Designing a minibinder against Legionellaceae cytochrome c5

The surface that this binder covers on cytochrome c5 from Legionellaceae is part helix and part loop. The helices present histidines, phenylalanines and some acidic residues, while the loops offer prolines, aliphatic side chains and exposed backbone. The binder is a chain of 76 residues with three helices.

Target sequence: MRIHYTIYTLVFLLLQPVYAETHHPQEFLQSISGDKNEGKEIYNHFCVNCHASKPLIPLGAPRIGNEADWKVRLQQGMKVLFEHTNEGLNAMPPRGGCFECTDKQLKRAIKYMLPKQPKS

Starting binder sequence: LEELRRKIANLRGLVAWYRAKGRQLEAAQRAGQSSGPARAKVERLKAQVLTPEQMRRLEKELRRKERELARLERAQ

This is the structural model for those sequences.
């Protein structure tokens, strides 16, 4: 009787943290790695609330595909654009909130949001 | 179903980020703005926070998705 209660209590204590705070962004990001739609998927999960044409949070973020919005940012160069994305800028969180993204994945999401630029 | 869970996790992170920025702004304002660096910190933090209305919209969207998930899980 005493041994059974001790074993049962120990097993129960070891199992307690199973459910809490399970986040799977790394599994998601790995599952889309190398996909043709990788940038689009990251945009839809992390960027769209602020960068959509009609955003949930209208913060003045450059809107997906909008030439005028992105022209000013692109004049500073792609290196500066990525640095601002990586560190955050104004109300944009660092990396757009995708801390688990690789730099390549983040760049692909940025590229997905850029307008189709005439060669200039 | 799993896509909805991932979107909820991302929204929770975003809510937490902006709540933390709001607390940081409040703390910076309490510390005073007597120096140039202190004023610059407050202005930087003001640019990083959401308005109450924007924060409410973000939290409402999170709650809406959480209710959707609960509904779908009960239907299983």
């Amino acid at each position: 009787m005493r041994i059974h209660y001790t074993i049962y209590t120990l097993v129960f204590l070891l199992l307690q943290p199973v459910y809490a705070e399970t986040h799977h962004p790394q599994e998601f990001l790995q599952s889309i790695s190398g996909d043709k739609n990788e940038g689009k998927e990251i945009y839809n999960h992390f960027c769209v609330n602020c960068h959509a044409s009609k955003p949930l949070i209208p913060l003045g973020a450059p809107r997906i595909g909008n030439e005028a919005d992105w022209k000013v940012r692109l004049q500073q160069g792609m290196k500066v654009l990525f640095e601002h994305t990586n560190e955050g800028l104004n109300a944009m969180p660092p990396r757009g909130g995708c801390f688990e993204c690789t730099d390549k994945q983040l760049k692909r999401a940025i590229k997905y949001m850029l307008p189709k630029q005439p060669k200039s | 179903l799993e896509e909805l869970r991932r979107k909820i996790a991302n929204l929770r992170g975003l809510v937490a980020w902006y709540r933390a920025k709001g607390r940081q702004l409040e703390a910076a304002q309490r510390a005073g703005q007597s120096s140039g660096p202190a004023r610059a910190k407050v202005e930087r933090l003001k640019a990083q926070v959401l308005t109450p209305e924007q924060m409410r919209r973000l939290e409402k969207e999170l709650r809406r998705k959480e209710r959707e998930l609960a509904r779908l899980e009960r239907a299983q």

All structures and binding outcomes here are computed predictions, with nothing measured at the bench. Every mutation is in the binder, and each mutant is built on the best design so far and compared with it.

The first mutant, Y18R, is predicted to be severely damaging. In the starting design, Y18 on helix 1 hydrogen bonds to the backbone of target A91 and lies against target A91 and P93. With arginine there, the binder cannot be placed reliably. A flexible, charged side chain is probably a poor substitute for a flat ring resting on proline.

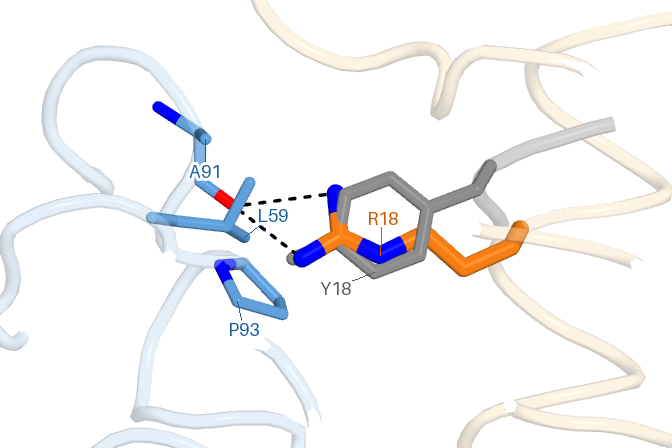
Y18R near target L59, A91 and P93, with the old side chain in gray, the new one in orange and the target's residues in blue. Here and below, any dashes link polar atoms that lie close in one sampled model; a bond that most other predictions lack is treated as absent in the text.

Combining N10H, A47S and E61D is predicted to be tolerated, with no clear gain. On helix 1, position 10 moves its hydrogen bond from the backbone of target H45 to that of F46 and reaches target G97. On helix 2, S47 keeps the backbone hydrogen bond to target A91 but loses contact with N90, and on helix 3, D61 still touches target L56. Small gains and losses may be cancelling, and the starting design stays.

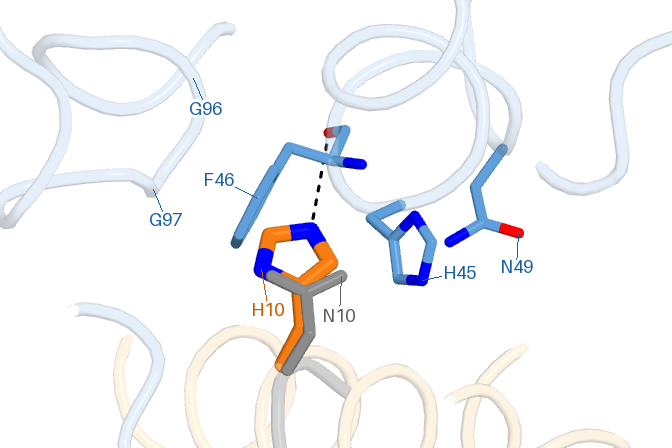
N10H, shown with target H45, F46, N49, G96 and G97.

The mutant with Y18R, Q48H and R57F is expected to be a far weaker binder. Besides the tyrosine, it replaces Q48, which leans on target N90, and R57, which hydrogen bonds to the backbone of target L56. No dependable binding arrangement emerges. Y18R did that on its own, so the other two mutations cannot be judged.

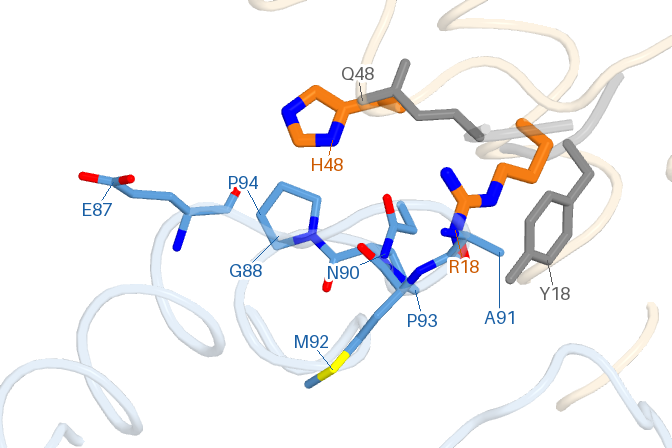
Y18R and Q48H beside target residues including N90, A91, P93 and P94.

R6A is expected neither to help nor to hurt. Arginine at this helix 1 position rests against target F28, and alanine still reaches that ring. The long side chain and its positive charge therefore seem dispensable, though the mutation is not kept.

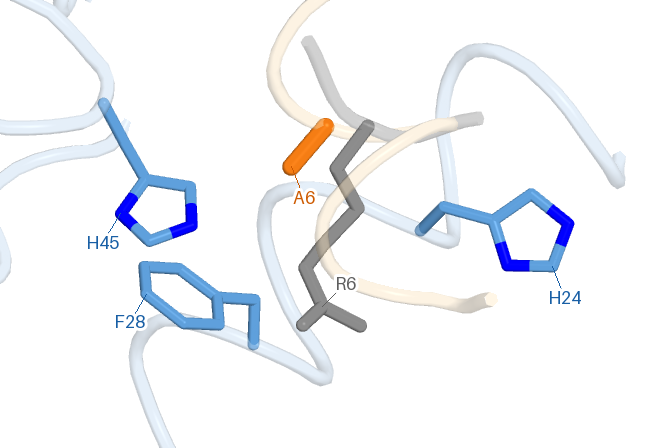
R6A with target H24, F28 and H45.

Together, K7E, L14V and E61F are predicted to destabilize the complex greatly. On helix 1, K7 only grazes target N44 and H45, and L14 only brushes target N49, I57 and P93, while E61 sits against target L56. The mutant's placement is too uncertain to read new contacts from, and the damage cannot be assigned to any one mutation.

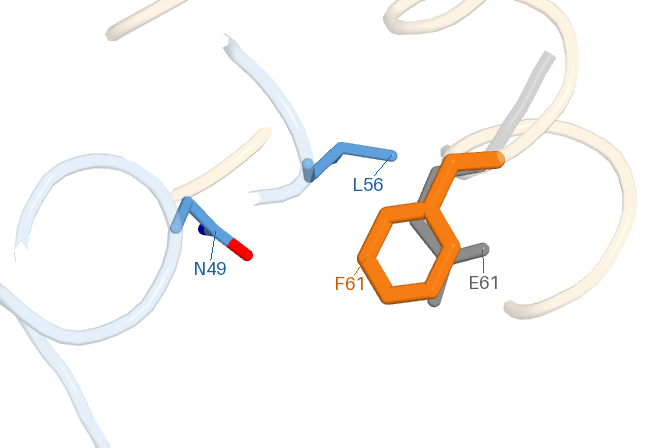
E61F near target N49 and L56, with the mutant laid onto the earlier design's pose.

A47H is predicted to be tolerated, leaving the starting design in place. Histidine keeps both the contact with target N90 and the hydrogen bond to target A91, although binder Y18 and Q48 lose some packing nearby. That bond joins backbone to backbone, which plausibly explains why alanine, serine and histidine all fit here.

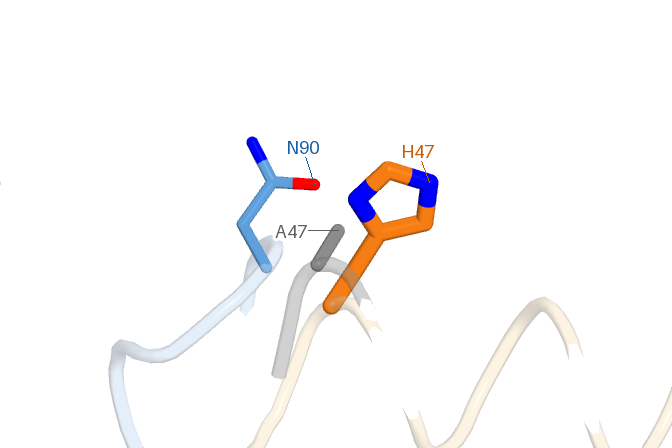
A47H next to target N90.

The combination of K7S, Y18L and Q48I is expected to hurt badly. Leucine is hydrophobic, but it has neither tyrosine's flat ring nor a hydroxyl to offer the backbone of target A91, and the binder finds no convincing position. This agrees with the earlier replacements of Y18, though the other two mutations may contribute.

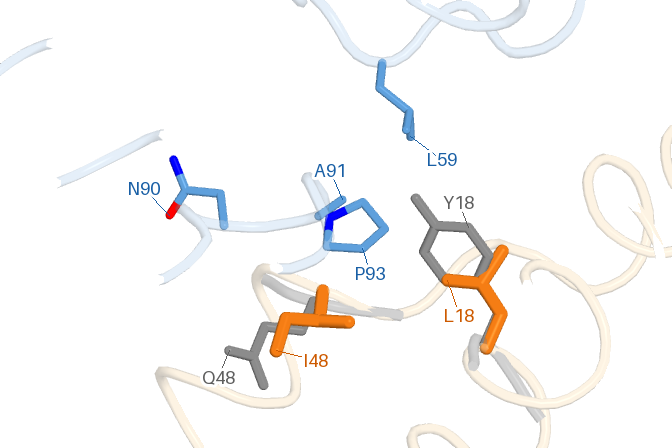
Y18L and Q48I superimposed on the earlier design's pose, with target L59, N90, A91 and P93.

With E3S, predicted binding is essentially unchanged. Glutamate and serine alike only skim target H45 from the start of helix 1, so in this design there seems to be little to gain or lose. The mutation is not carried forward.

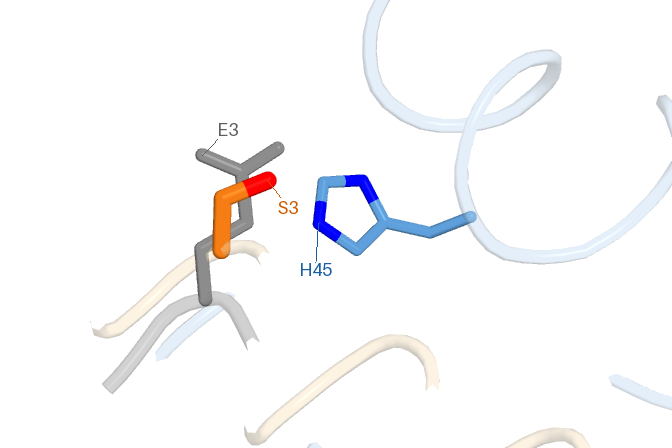
E3S beside target H45.

Q54H is predicted to be advantageous, and this mutant becomes the best design so far. The glutamine on helix 3 touches target I57 and hydrogen bonds to the backbone of P58. Histidine gives up that bond and packs against both residues. A ring lying on this nonpolar stretch of loop is apparently worth more than the polar contact it replaces.

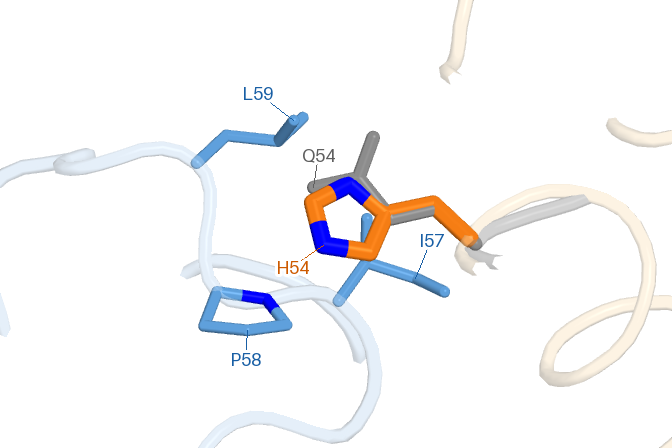
Q54H with target I57, P58 and L59.

Adding N10L gives what is expected to be a weaker binder. Leucine keeps asparagine's contact with target F46, but its side chain cannot hydrogen bond to the backbone of target H45. Binder E3 and K7 also come away from H45, while R6 moves onto it. In this setting, leucine seems to bring too little new packing to make up for those losses.

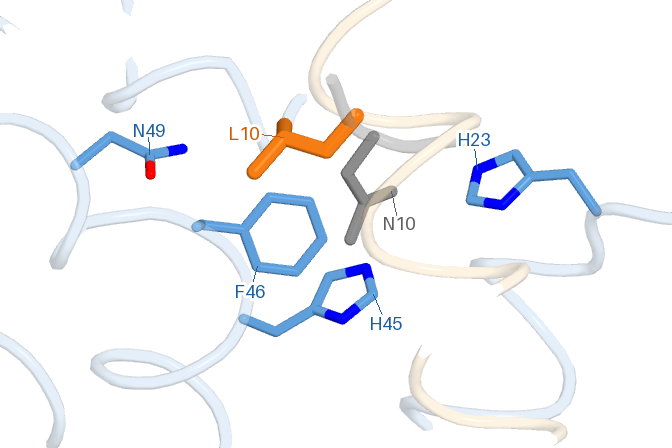
N10L among target H23, H45, F46 and N49.

The mutant carrying R6V, N10L and P37A is predicted to stabilize the complex, and all three mutations are kept alongside Q54H. Where R6 met only target F28, V6 nestles among P25, F28, H45 and F46. Binder L10 now touches target G97 as well as F46, and position 37 on helix 2 has no lasting target contact before or after. Since N10L alone was unfavorable, a reasonable reading is that valine and leucine, a helical turn apart, cover this aromatic patch together. Neither R6V nor P37A is tested alone, however, so the credit belongs to the set.

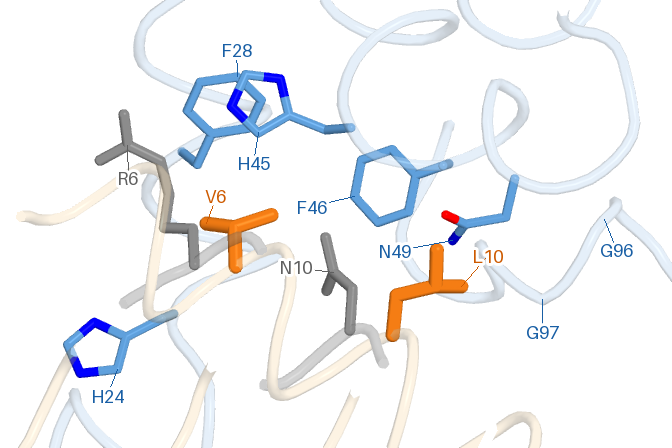
N10L and R6V with target residues including F28, H45, F46 and G97.

H54G is predicted to be highly damaging. Glycine removes the ring that lay on target I57 and P58, and the binder no longer docks in a trustworthy way. Lost packing is the likely cause, perhaps compounded by glycine's tendency to loosen a helix.

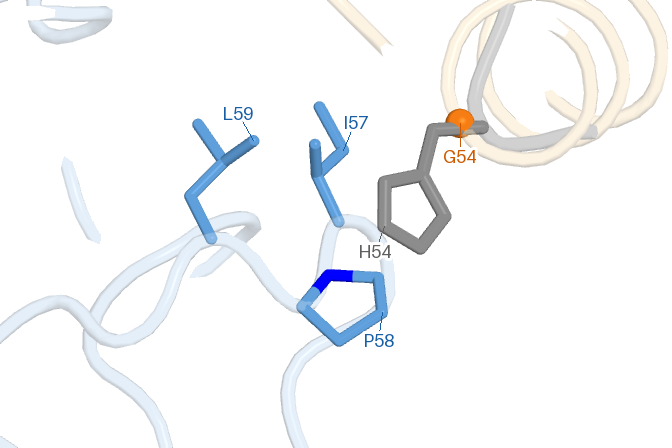
H54G facing target I57, P58 and L59.

L10K is expected to hurt. Lysine still contacts target F46 and trades leucine's packing on G97 for a hydrogen bond to its backbone. Elsewhere, binder R12 gains a salt bridge to target E21, but binder V6 loses F46. The added polar contacts evidently do not compensate, perhaps because a charge is costly to bury beside aromatic rings.

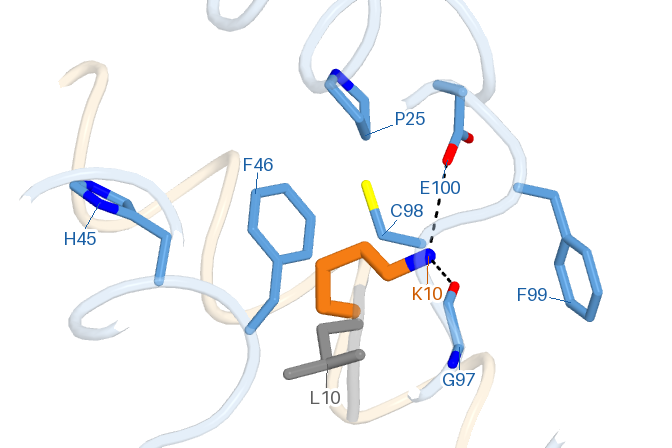
L10K with target residues including P25, H45, F46 and G97.

The L14G mutant is expected to be a much weaker binder. L14 makes only glancing contact with target P93 and G96, yet without it no credible complex is modelled. Those contacts do not explain so large an effect. The leucine may support the binder's own fold, or glycine may make helix 1 too flexible.

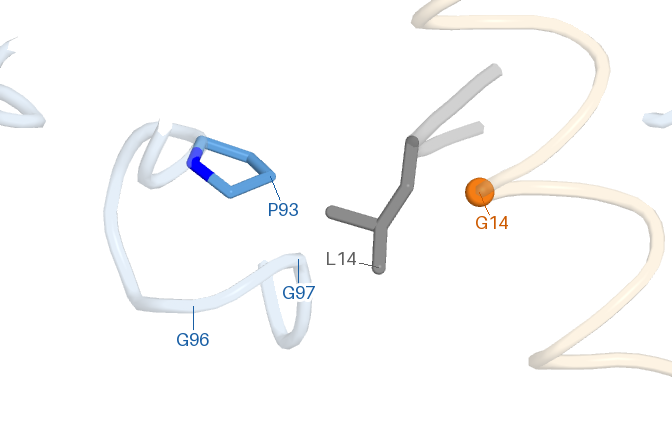
L14G near target P93, G96 and G97.

E61R is predicted to destabilize the complex sharply. Locally it looks harmless, since arginine stays against target L56 and adds a hydrogen bond to target N49. Over on helix 1, though, V6 loses target F46, and L10 shifts from target G97 toward P25 and H45. The charge reversal may disturb how the whole binder sits, which would fit the earlier tolerance of aspartate, but the contacts leave the size of the loss unexplained.

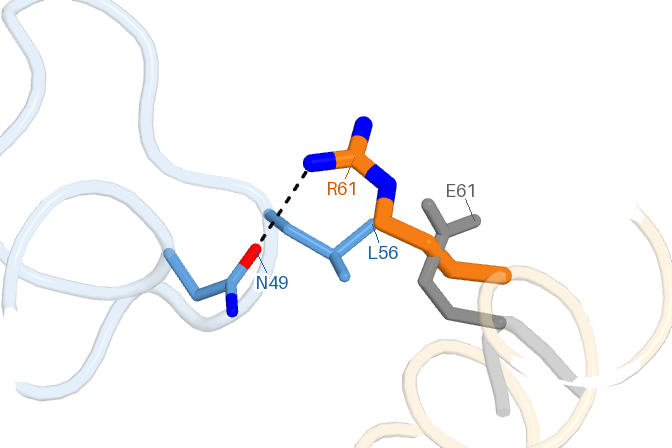
E61R alongside target N49 and L56.

E3S, now made in the design carrying V6, L10, A37 and H54, is expected to help, and it joins the best design so far. Here E3 presses on target H45 and sits close to the like charge of target E41. Serine keeps the contact, adds a hydrogen bond to H45 and removes the presumed repulsion. The same mutation probably made no difference earlier because position 3 was then hardly engaged with the target.

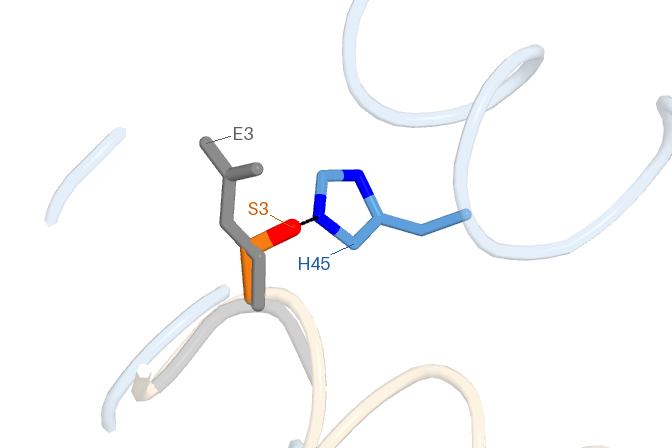
E3S and the neighboring target H45.

On this new background, A47H is again predicted to be tolerated and is not adopted. Either residue touches target N90 and makes the main-chain hydrogen bond to A91, so the larger side chain appears to add nothing.

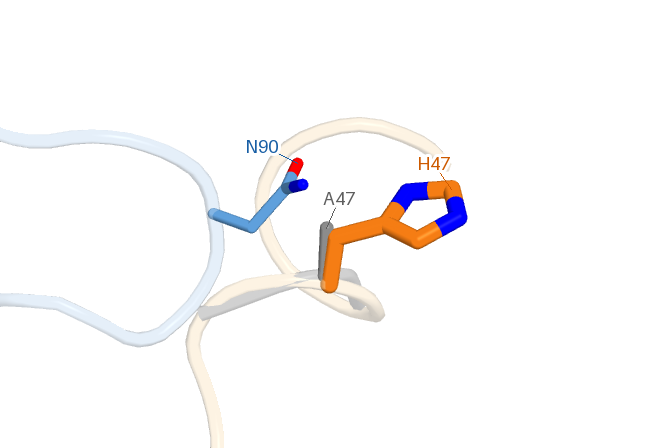
A47H shown against target N90.

The E68R mutant is expected to bind about as well as the best design so far, which stays unchanged. Neither side chain at this helix 3 position makes a persistent contact with the target. That is presumably why the same charge reversal matters so much less here than at position 61.

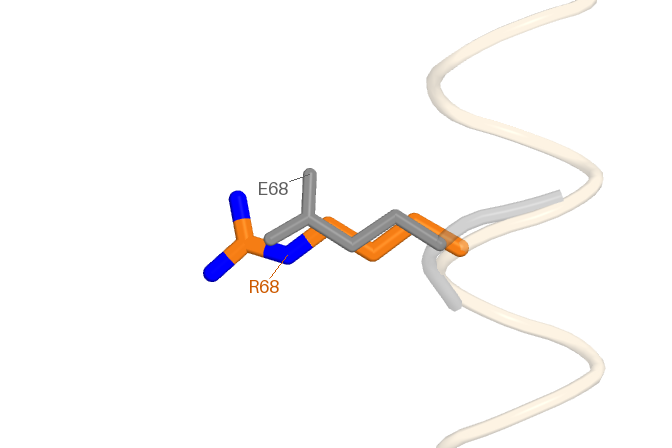
E68R, with no target residue close enough to be drawn.

K7P is predicted to be very damaging. Proline still touches target H45, as lysine did, but binder S3 loses both its hydrogen bond and its packing there. New contacts from binder E2 to target H24 and from binder L58 to target I57 do not rescue it. Proline lacks the backbone NH that a helix needs, so it probably distorts the start of helix 1.

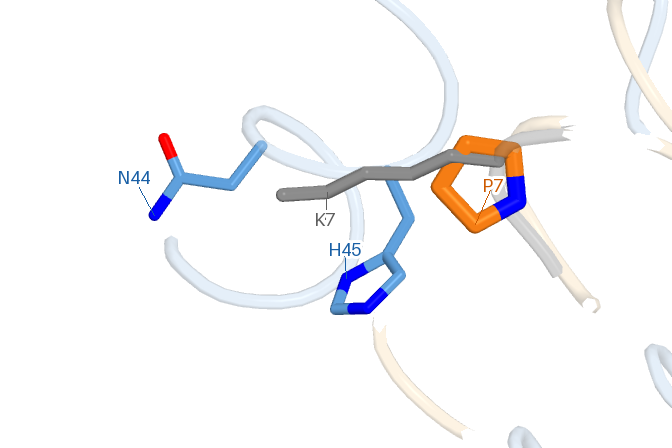
K7P beside target N44 and H45.

The best design overall carries E3S, R6V, N10L, P37A and Q54H. It is expected to be a far stronger binder than the starting design, and its interface is modelled with confidence.

Final binder sequence: LESLRVKIALLRGLVAWYRAKGRQLEAAQRAGQSSGAARAKVERLKAQVLTPEHMRRLEKELRRKERELARLERAQ

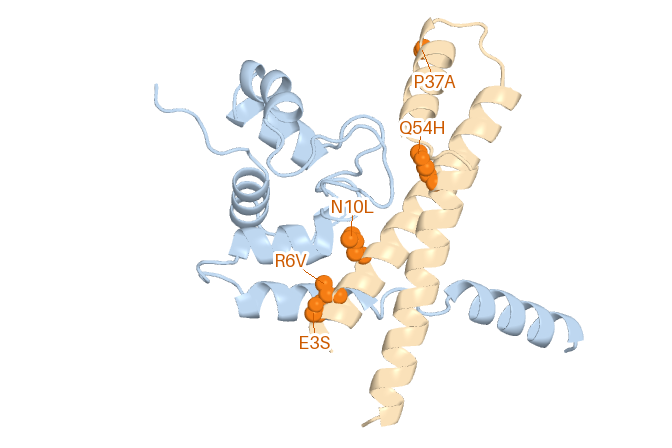
The whole final complex, with the target in pale blue, the binder in pale orange and the side chains that differ from the start as orange spheres.

For this target, the predictions favor nonpolar side chains over the patch formed by its F28, H45 and F46. Valine at binder position 6 and leucine at 10 fill that role in combination, with a small, neutral hydrogen-bonding residue at 3 next to target H45. On the target's loops they favor rings: binder H54 against I57 and P58, binder W17 against P93 and P94, and binder Y18 bonded to the backbone of A91. W17 is never mutated, so its role rests on contacts alone. Binder position 47 hydrogen bonds through its backbone and accepts several side chains, while position 61, beside target L56, fares best with an acidic residue among those tried.

The predictions argue against replacing binder Y18, placing a positive charge at 10 or 61, and putting glycine at 14 or 54 or proline at 7. They also suggest that an extra hydrogen bond is a poor trade when it comes with disturbed packing on the target's aromatic patch.